# Editing a minibinder against an alphaproteobacterial N-acetyltransferase

The target is an N-acetyltransferase from Alphaproteobacteria.

Target sequence: MASSNLSKIEQLEKISEISADEWNSCVGADEPFARHEFLSSLEDSQCVHPQKGWMPQHLVLRDKDQIKACCPLYLKNHSYGEYVFDWSWAEAYERAGGRYYPKLQCAIPFTPVSGQRIMASPNATNEDKASLLSAMIERAQDLNISSLHITFAEKSEWQLMQQQGLLARTGHQYHWENQNYQNFDDFLAQLSSRKRKTLRKERRAVQESGVAIITLSGDEIKEHHWDAFYQFYMDTSARKWGHPYLNRDFFSLLNQRLGSSVVLVLVLKDEGIVAGALNLKGSETLYGRYWGCVEDYKFLHFETCYYQAIDYAIAHNLKRVEAGAQGQHKIQRGYLPVETYSAHWIADPAFEKAVQDFLDHDMRINSHEMQELAKLSPYKCG

Starting binder: MEEDRKERKEELFKIFLKFRLFLRRLSSDDDDDDPDKEKLLSAADAFMIILQFELYREEEEEKKKR

Predicted structure:
């Protein structure tokens, strides 16, 4: 008796080993960062490379040559570029004589954006998703490594991960939700009188500063726009990290391959580009990623990153704007805290228990912080 | 005796959790992805994790002896 129904797991050492059409058949319309075009731009620009501590180990589940599910998976020798941070876990394990690196990471590199991590074609079953998750764990076991981390997952798949014994972790980010507003003033009408006045004042100050703001996408973006934006990105990254994660070639490839999803907001003054904010767009969401400027004008950050994004989302009937993890100033501009999810497999049983204790308290802190942040809401009570 | 040790550890965890929250509030930078700030905040977390890891390793060793 022969089994004819076995699904097969393939490992990719480069995303180019699978066609964009096959990979993207598992990618949702609201997930530009999970597309083959985004991942291949990272690998082909060499921002993601074994010498950078990011070795691609992507998994693909097939049934009779038909793709059912896939995941972006990397073997990592450090924790930079992840945004769900395990520095304390690495330090604790290594100080106690363990080897924390290498580890496996299921994530979109350099991208703290929630989305599917077990990406499934429309024909995939829950058994297909569970099989891919089991394959990730088996890979970690076969490599005899310390841990597997699945970060910025969707809640439903996160629950599946917990059912398979992975440790749960929560965090938070900030989302602005479009309540079918007709324009920015319609949004302001939902805020308290004091906050409405504050936001109007901030926008007016930028209007009166003599800047012009343009929003570019696709073929509208030329290389000199990227040159200017990249300088801002480099200046910001150098101050924070000592080095950037993304190089100049990445942005050229991104525009060539996924330019229709790029939304680049640029600020012009005195015939020069003086600031910019990079966003990506899905079918429902505008995703804010990077901001920078040559000189910080009062309120320009809020205008370029938050108000322009809100205007864009309203004009294009997007349901939300996502902003990153920290910075409570976002709350005063209408971005409210939402949960993020990650799941963790840890090989050493004693270490797993220690991390679980940490996570129990860490999640209580996160919940408390979200409750306190919610009290800062600018929206009028209702 | 084990109850007293557990109570002291829970108090230490509460102190470290309050201290961790305080350190996060001292971070006034609006930037979402400052790794130096995260590494500083993680030092207290590492101490708590090491304490628990050593405890659970001792428990695993005791189970093997019995």
């Amino acid at each position: 008796m022969a089994s004819s129904n076995l699904s097969k797991i393939e490992q990719l050492e480069k995303i180019s080993e699978i066609s964009a059409d096959e990979w993207n058949s598992c990618v949702g319309a609201d997930e530009p960062f999970a597309r083959h075009e985004f991942l291949s731009s990272l690998e082909d620009s060499q921002c993601v490379h074994p010498q950078k501590g990011w070795m691609p180990q992507h998994l693909v589940l097939r049934d009779k040559d038909q793709i059912k599910a896939c995941c972006p998976l990397y073997l990592k020798n450090h924790s930079y570029g992840e945004y769900v941070f395990d520095w304390s876990w690495a330090e604790a394990y290594e100080r106690a004589g363990g080897r924390y690196y290498p580890k496996l990471q299921c994530a979109i590199p350099f991208t703290p954006v929630s989305g599917q991590r077990i990406m499934a074609s429309p024909n995939a079953t829950n058994e297909d998703k569970a099989s891919l998750l089991s394959a990730m764990i088996e890979r970690a076991q076969d490599l005899n490594i310390s841990s597997l981390h699945i970060t910025f997952a969707e809640k439903s798949e996160w629950q599946l991960m917990q059912q398979q014994g992975l440790l749960a972790r929560t965090g938070h980010q900030y989302h602005w939700e479009n309540q079918n507003y007709q324009n920015f003033d319609d949004f302001l009408a939902q805020l308290s009188s004091r906050k409405r006045k504050t936001l109007r004042k901030e926008r007016r100050a930028v209007q009166e500063s003599g800047v012009a703001i343009i929003t570019l996408s696709g073929d509208e973006i030329k290389e000199h726009h990227w040159d200017a934006f990249y300088q801002f990105y480099m200046d910001t990254s150098a101050r924070k990290w000592g080095h950037p994660y993304l190089n100049r070639d990445f942005f050229s490839l991104l525009n060539q391959r996924l330019g229709s999803s790029v939304v680049l907001v640029l600020v012009l003054k005195d015939e020069g580009i003086v600031a910019g904010a990079l966003n990506l767009k899905g079918s429902e969401t505008l995703y804010g990623r990077y901001w920078g400027c040559v000189e910080d004008y009062k309120f320009l950050h809020f205008e370029t990153c938050y108000y322009q994004a809100i205007d864009y989302a309203i004009a294009h009937n997007l349901k939300r704007v996502e902003a990153g993890a920290q910075g409570q100033h976002k709350i005063q501009r209408g971005y409210l805290p939402v949960e993020t999810y990650s799941a963790h497999w840890i090989a050493d049983p004693a270490f797993e228990k220690a991390v679980q204790d940490f996570l129990d308290h860490d999640m209580r802190i996160n919940s408390h912080e979200m409750q306190e942040l919610a009290k800062l809401s600018p929206y009028k009570c209702g | 005796m084990e109850e007293d040790r557990k109570e002291r550890k829970e108090e230490l965890f509460k102190i470290f959790l309050k201290f961790r929250l305080f350190l996060r509030r001292l971070s006034s930078d609006d930037d979402d992805d400052d790794p130096d700030k995260e590494k500083l905040l993680s030092a207290a977390d590492a101490f708590m994790i090491i304490l628990q890891f050593e405890l659970y390793r001792e428990e695993e060793e005791e189970k093997k002896k019995r």

All structures and binding effects here are computed estimates, and none has been tested experimentally.

## Helix 2 and the loop before it

Looking at p.Ser42Tyr + p.Glu60Met, the predicted binding verdict is favorable, and this variant becomes the baseline. On binder helix 2, Tyr42 keeps serine's contacts with target Trp87 and Ser88, reaches Glu91 and hydrogen-bonds to the Trp87 backbone. Further along, Met60 trades a salt bridge with target Lys353 for packing against Pro349 and Ala350. Either edit may help by burying more surface, even though binder residues 33, 35 and 38 lose contacts.

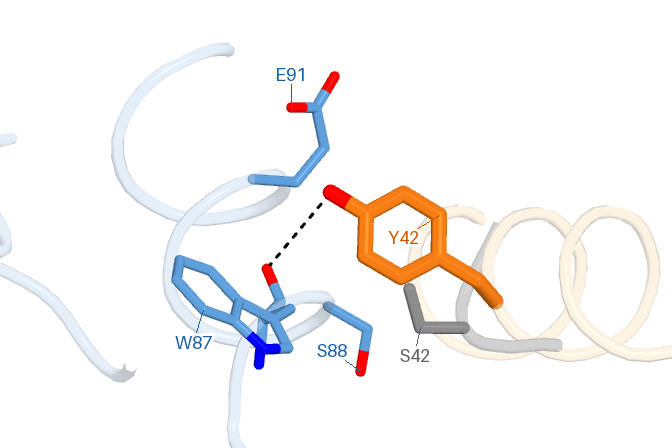
The p.Ser42Tyr edit beside target Trp87, Ser88 and Glu91, with the old side chain gray, the new one orange and target residues blue. Throughout, dashed lines are the polar contacts of just the one model drawn; a bond that most other predictions lack is treated as absent in the text.

The p.Asp30Tyr + p.Phe53Trp variant comes out as strongly detrimental in the prediction. In the baseline, loop residue Asp30 only grazes target His329, whereas binder Phe53 sits among target Tyr93, Ala96, Asp348, Ala350 and Phe351. The variant cannot be placed reliably, so there are no new contacts to read. Tryptophan may be too large for that pocket, though the loop edit could contribute.

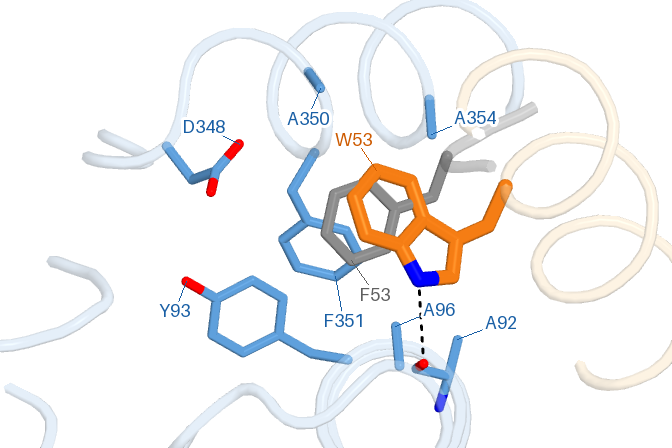
The p.Phe53Trp edit among target Tyr93, Ala96, Asp348, Ala350 and Phe351.

If p.Phe53Ile + p.Arg57Leu is introduced, the expected verdict is severe impairment. Again no trustworthy binding arrangement emerges. Branched isoleucine may fill the pocket less well than a flat phenyl ring, and leucine's side chain cannot replace the hydrogen bond from binder Arg57 to the backbone of target Ala96.

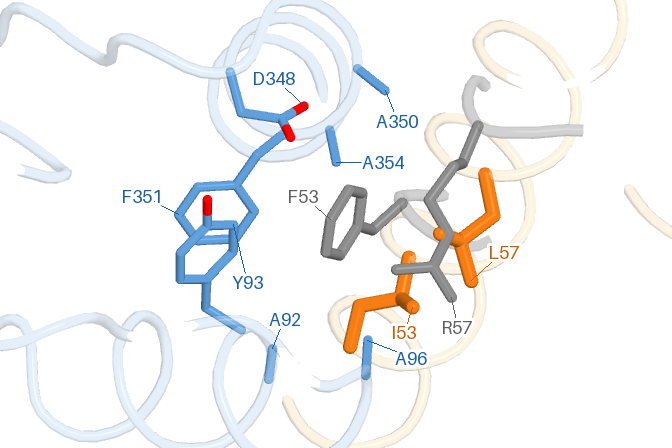
The p.Phe53Ile + p.Arg57Leu variant laid onto the earlier design's pose, near target Tyr93, Ala96 and Phe351.

## Both helices along target residues 350 to 365

For p.Leu17Lys + p.Tyr56His + p.Arg57Lys, the computed verdict is favorable, and all three edits enter the baseline. On binder helix 1, Lys17 still lies against target His361, despite the nearby positive charge of Arg364. The smaller His56 keeps tyrosine's hydrogen bond to target Asp357 and its packing with Ala350, Lys353 and Ala354. Lys57 gives up the bond to target Ala96 and rests on Ala350.

Elsewhere, binder Met48 gains target Phe358 and His361, binder Arg20 shifts from target Ile365 to His361, and binder Phe13 leaves His361. The gain may come from this resettling, but no single edit can be credited.

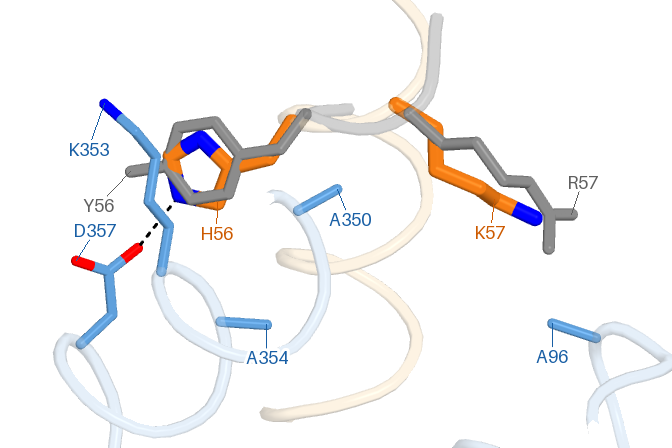
The p.Tyr56His + p.Arg57Lys edits with target Ala96, Ala350, Lys353, Ala354 and Asp357.

Modeling the p.Lys17Arg + p.Asp33Trp variant gives a strongly detrimental verdict. Arg17 stays on target His361, and Trp33 gives the loop a contact with target Lys240. However, binder Phe13, Arg20 and Tyr42 lose their packing against target Asp357, His361 and Glu91, respectively. A new loop contact apparently does not make up for loosening both helices.

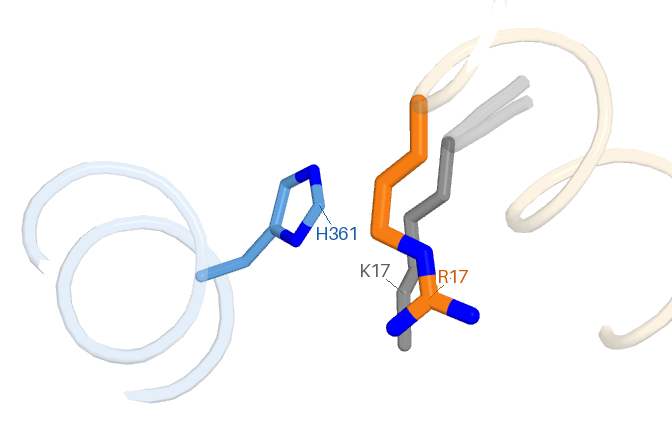
The p.Lys17Arg edit next to target His361.

If p.Leu21Tyr + p.Ile49Leu is introduced, predicted binding is essentially unchanged, and the baseline stays. Tyr21 rests on target Ile365 as leucine did. In the middle of helix 2, Leu49 keeps target Trp89 and Phe358 while exchanging Ala92 and Phe351 for Ser88 and Val355. This looks like an even trade within a largely hydrophobic patch.

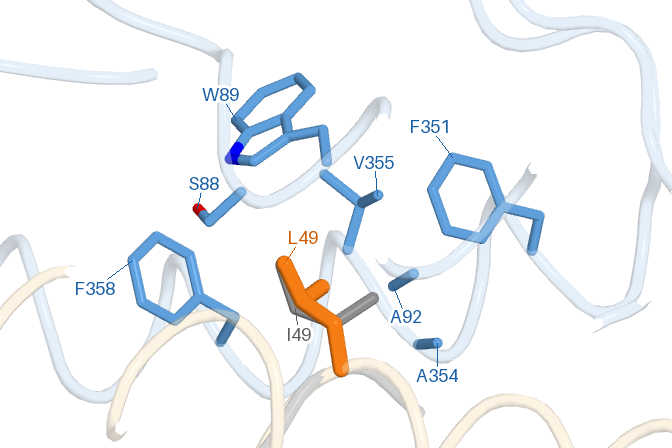
The p.Ile49Leu edit among target Trp89, Ala92, Phe351, Val355 and Phe358.

## The middle of helix 2

Looking at p.Ala46Met + p.Met48Leu + p.Ile49Val, the modeled verdict is very unfavorable. Met46 leaves target Ser88 and extends along Glu91, Ala92 and Arg95. Leu48 loses target His361 and only brushes Phe358, while the shorter Val49 no longer reaches target Trp89. All three remain hydrophobic, which suggests that shape and reach matter here too.

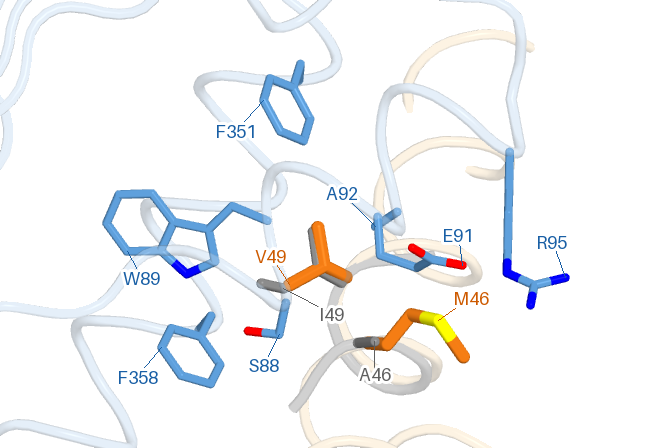
The p.Ala46Met + p.Ile49Val edits with target Trp89, Glu91, Ala92, Arg95 and Phe358.

The p.Asp33Leu + p.Ile50Thr variant is predicted to be detrimental. Loop position 33 has no lasting target contact in either form. Binder Ile50 lies against target Ala92 and Arg95, which threonine hardly reaches, and binder Met48 also loses target Phe358. A small polar side chain probably covers alanine's methyl group and arginine's aliphatic stem less well.

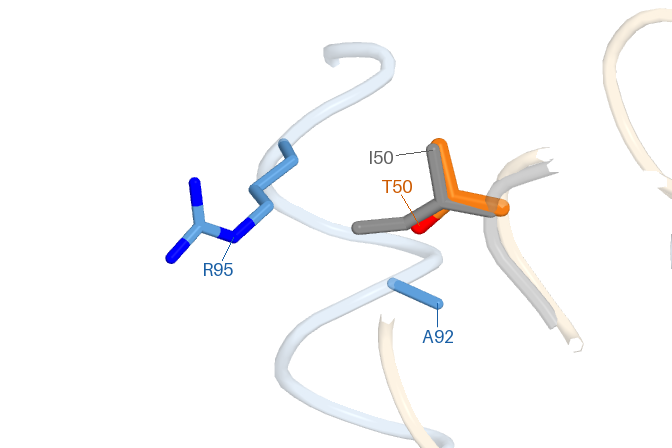
The p.Ile50Thr edit beside target Ala92 and Arg95.

## Along helix 1

If p.Leu12Arg + p.Phe13Val is introduced, the computed result is a large impairment. Binder position 12 has no stable target contact before or after. Val13 loses phenylalanine's contact with target Asp357, although binder Ile49 gains target Ser88. These modest changes do not fully explain the drop; the edits may also disturb the binder's own packing.

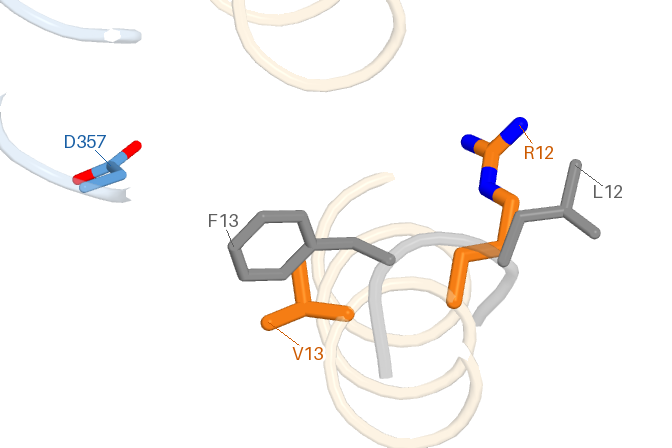
The p.Leu12Arg + p.Phe13Val edits with target Asp357.

For p.Leu21Thr + p.Ser28Leu, the predicted verdict is favorable, and both edits join the baseline. Thr21 maintains the contact with target Ile365. At the end of helix 1, where serine had no consistent partner, Leu28 nestles against target Glu369 and Leu373 and makes a backbone hydrogen bond with Gln328. Extending the interface is a plausible reason for the gain, though neither edit is tested alone.

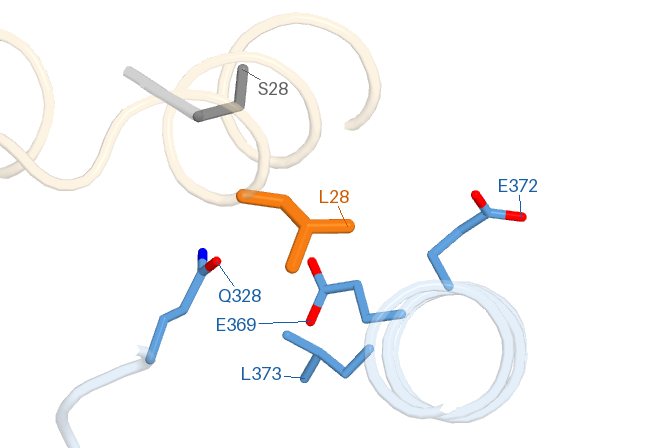
The p.Ser28Leu edit with target Gln328, Glu369, Glu372 and Leu373.

Modeling the p.Arg20Tyr + p.Ile49Leu variant returns a strongly detrimental verdict. Binder Arg20 forms a salt bridge with target Asp362, hydrogen-bonds to His361 and touches Phe358; tyrosine retains only packing against His361. Leu49 shifts much as before, also reaching target Ala354. Binder Phe13 and Thr21 lose their contacts, and binder Arg24 loses its salt bridge to target Glu369. Since Leu49 is tolerated in an earlier pairing, the missing positive charge is the likelier cause.

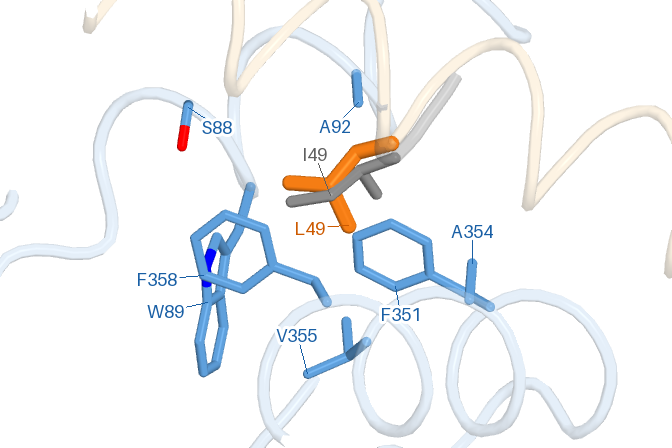
The p.Ile49Leu edit with target Ser88, Trp89, Ala354, Val355 and Phe358.

## The loop and the binder's tail

If p.Asp31Gly + p.Glu62Arg is introduced, the expected verdict is no real change, and neither edit is kept. Loop residue 31 goes from no regular contact to skimming target Gln328, while position 62, late in helix 2, finds no partner either way. Both charge changes seem too peripheral to matter much.

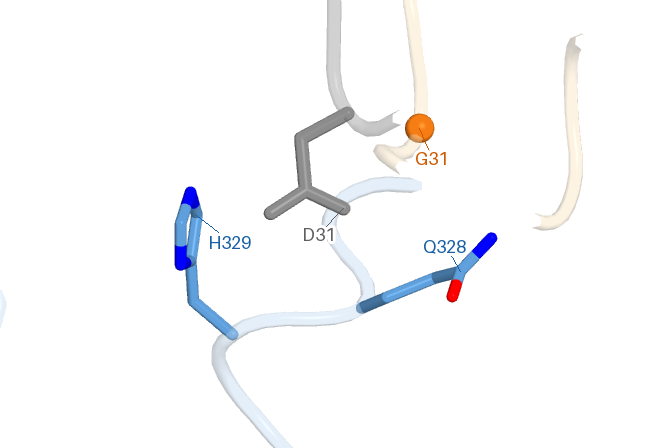
The p.Asp31Gly edit near target Gln328 and His329.

## Around the hydrophobic center

Looking at p.Tyr42His + p.Gln52Gly, the predicted verdict is neutral, so the baseline stands. His42 preserves the packing with target Trp87 and Ser88, plus the hydrogen bond that tyrosine now makes to Glu91. Gly52 loses glutamine's hydrogen bond to target Asp357 and most of its contact with Ala354, and binder Phe13 and Thr21 also disengage. The contacts do not explain why these losses cost so little.

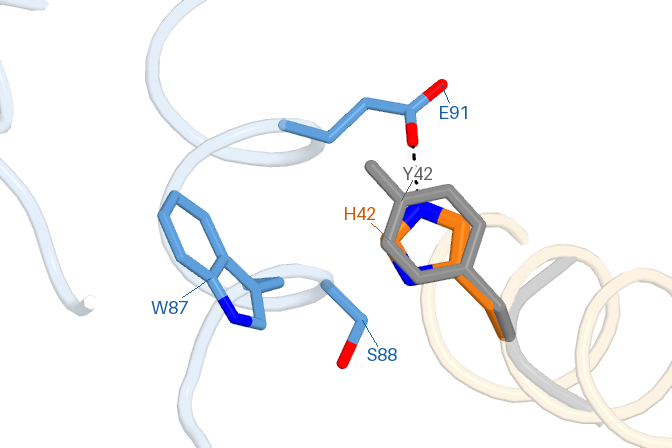
The p.Tyr42His edit beside target Trp87, Ser88 and Glu91.

The p.Ile49Leu + p.Gln52Tyr variant is computed to be highly detrimental. Leu49 again swaps target Ala92 and Phe351 for Ser88 and Val355. Tyr52 reaches target Phe358 but drops the hydrogen bond to Asp357. On helix 1, Phe13 and Thr21 lose their contacts and Arg20 loses its hydrogen bond to target His361. Glycine also lacks the Asp357 bond, so added bulk, perhaps together with Leu49, is the more plausible problem.

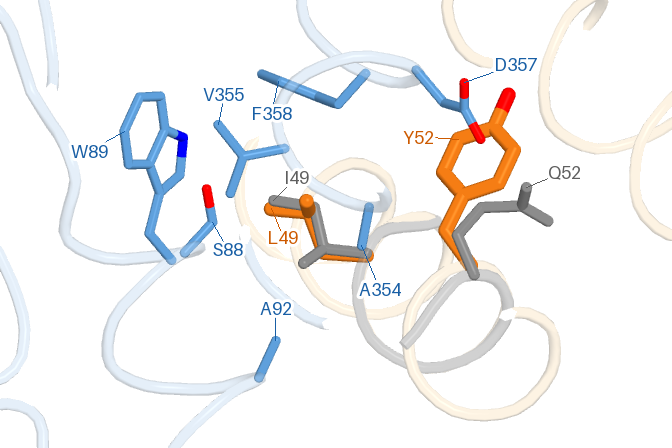
The p.Ile49Leu + p.Gln52Tyr edits with target Trp89, Ala354, Val355, Asp357 and Phe358.

If p.Arg24Asp + p.Ile50Phe is introduced, the prediction is severe impairment. Binder Arg24 forms salt bridges with target Asp362 and Glu369; aspartate keeps only the Ile365 contact and brings negative charge toward an acidic patch. Phe50 adds target Ala96 to Ala92 and Arg95, but binder Phe13 and Arg20 lose contacts. Charge reversal is the natural suspect, although the larger ring cannot be cleared.

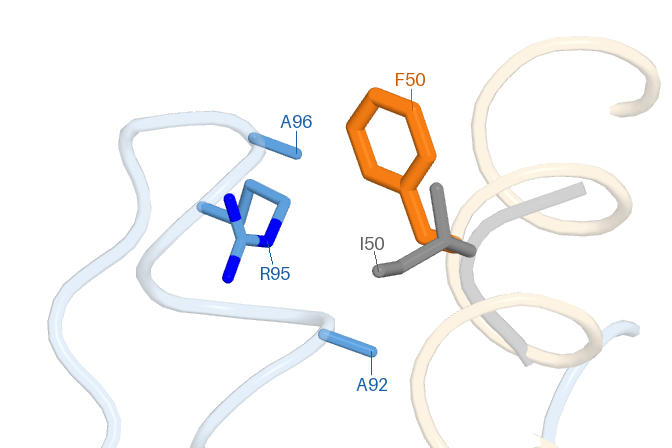
The p.Ile50Phe edit beside target Ala92, Arg95 and Ala96.

For p.Asp45Ala + p.Ala46Val + p.Gln52Tyr, the modeled verdict is very unfavorable. In the baseline, binder Asp45 touches target Phe358, Ala46 fits against target Ser88 and Glu91, and Gln52 bonds to target Asp357. The variant has no dependable placement to compare. Crowding at 46 or 52 would fit the earlier variants that enlarge them, but remains an inference.

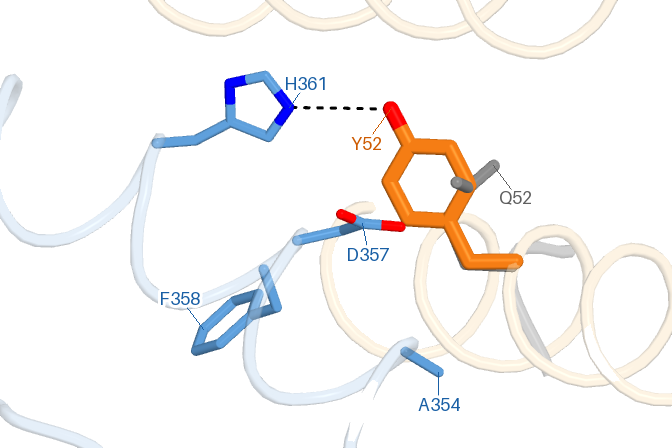
The p.Gln52Tyr edit with target Ala354, Asp357, Phe358 and His361.

## The whole interface

The best design carries p.Leu17Lys + p.Leu21Thr + p.Ser28Leu + p.Ser42Tyr + p.Tyr56His + p.Arg57Lys + p.Glu60Met. It is predicted to bind far better than the start, with a confidently modeled interface.

Final binder: MEEDRKERKEELFKIFKKFRTFLRRLSLDDDDDDPDKEKLLYAADAFMIILQFELHKEEMEEKKKR

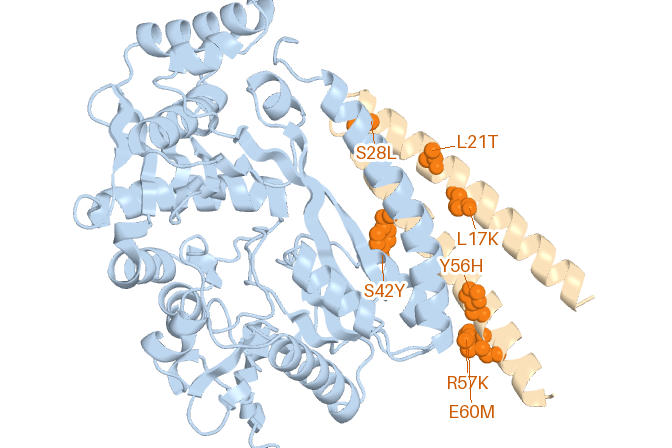
The final complex, with the target pale blue, the binder pale orange and side chains that differ from the start as orange spheres.

The predictions favor a closely fitted hydrophobic center on binder helix 2: Met48, Ile49, Ile50 and Phe53 against target Trp89, Ala92, Tyr93, Phe351 and Phe358. Around it, they favor a hydrogen-bonding ring at binder position 42, a small residue at 46, and the combination of His56, Lys57 and Met60 near target Ala350. On helix 1, they favor Arg20 and Arg24 facing acidic target Asp362 and Glu369, flanked by binder Phe13 on target Asp357 and binder Leu28 on target Leu373.

They disfavor variants that replace Phe53, enlarge 46 or 52, shorten the central hydrophobic side chains, replace Leu12 and Phe13, or remove either arginine. No variant with an edit in loop residues 30 to 33 improves predicted binding. Because every variant combines edits, these single-position preferences are all inferred.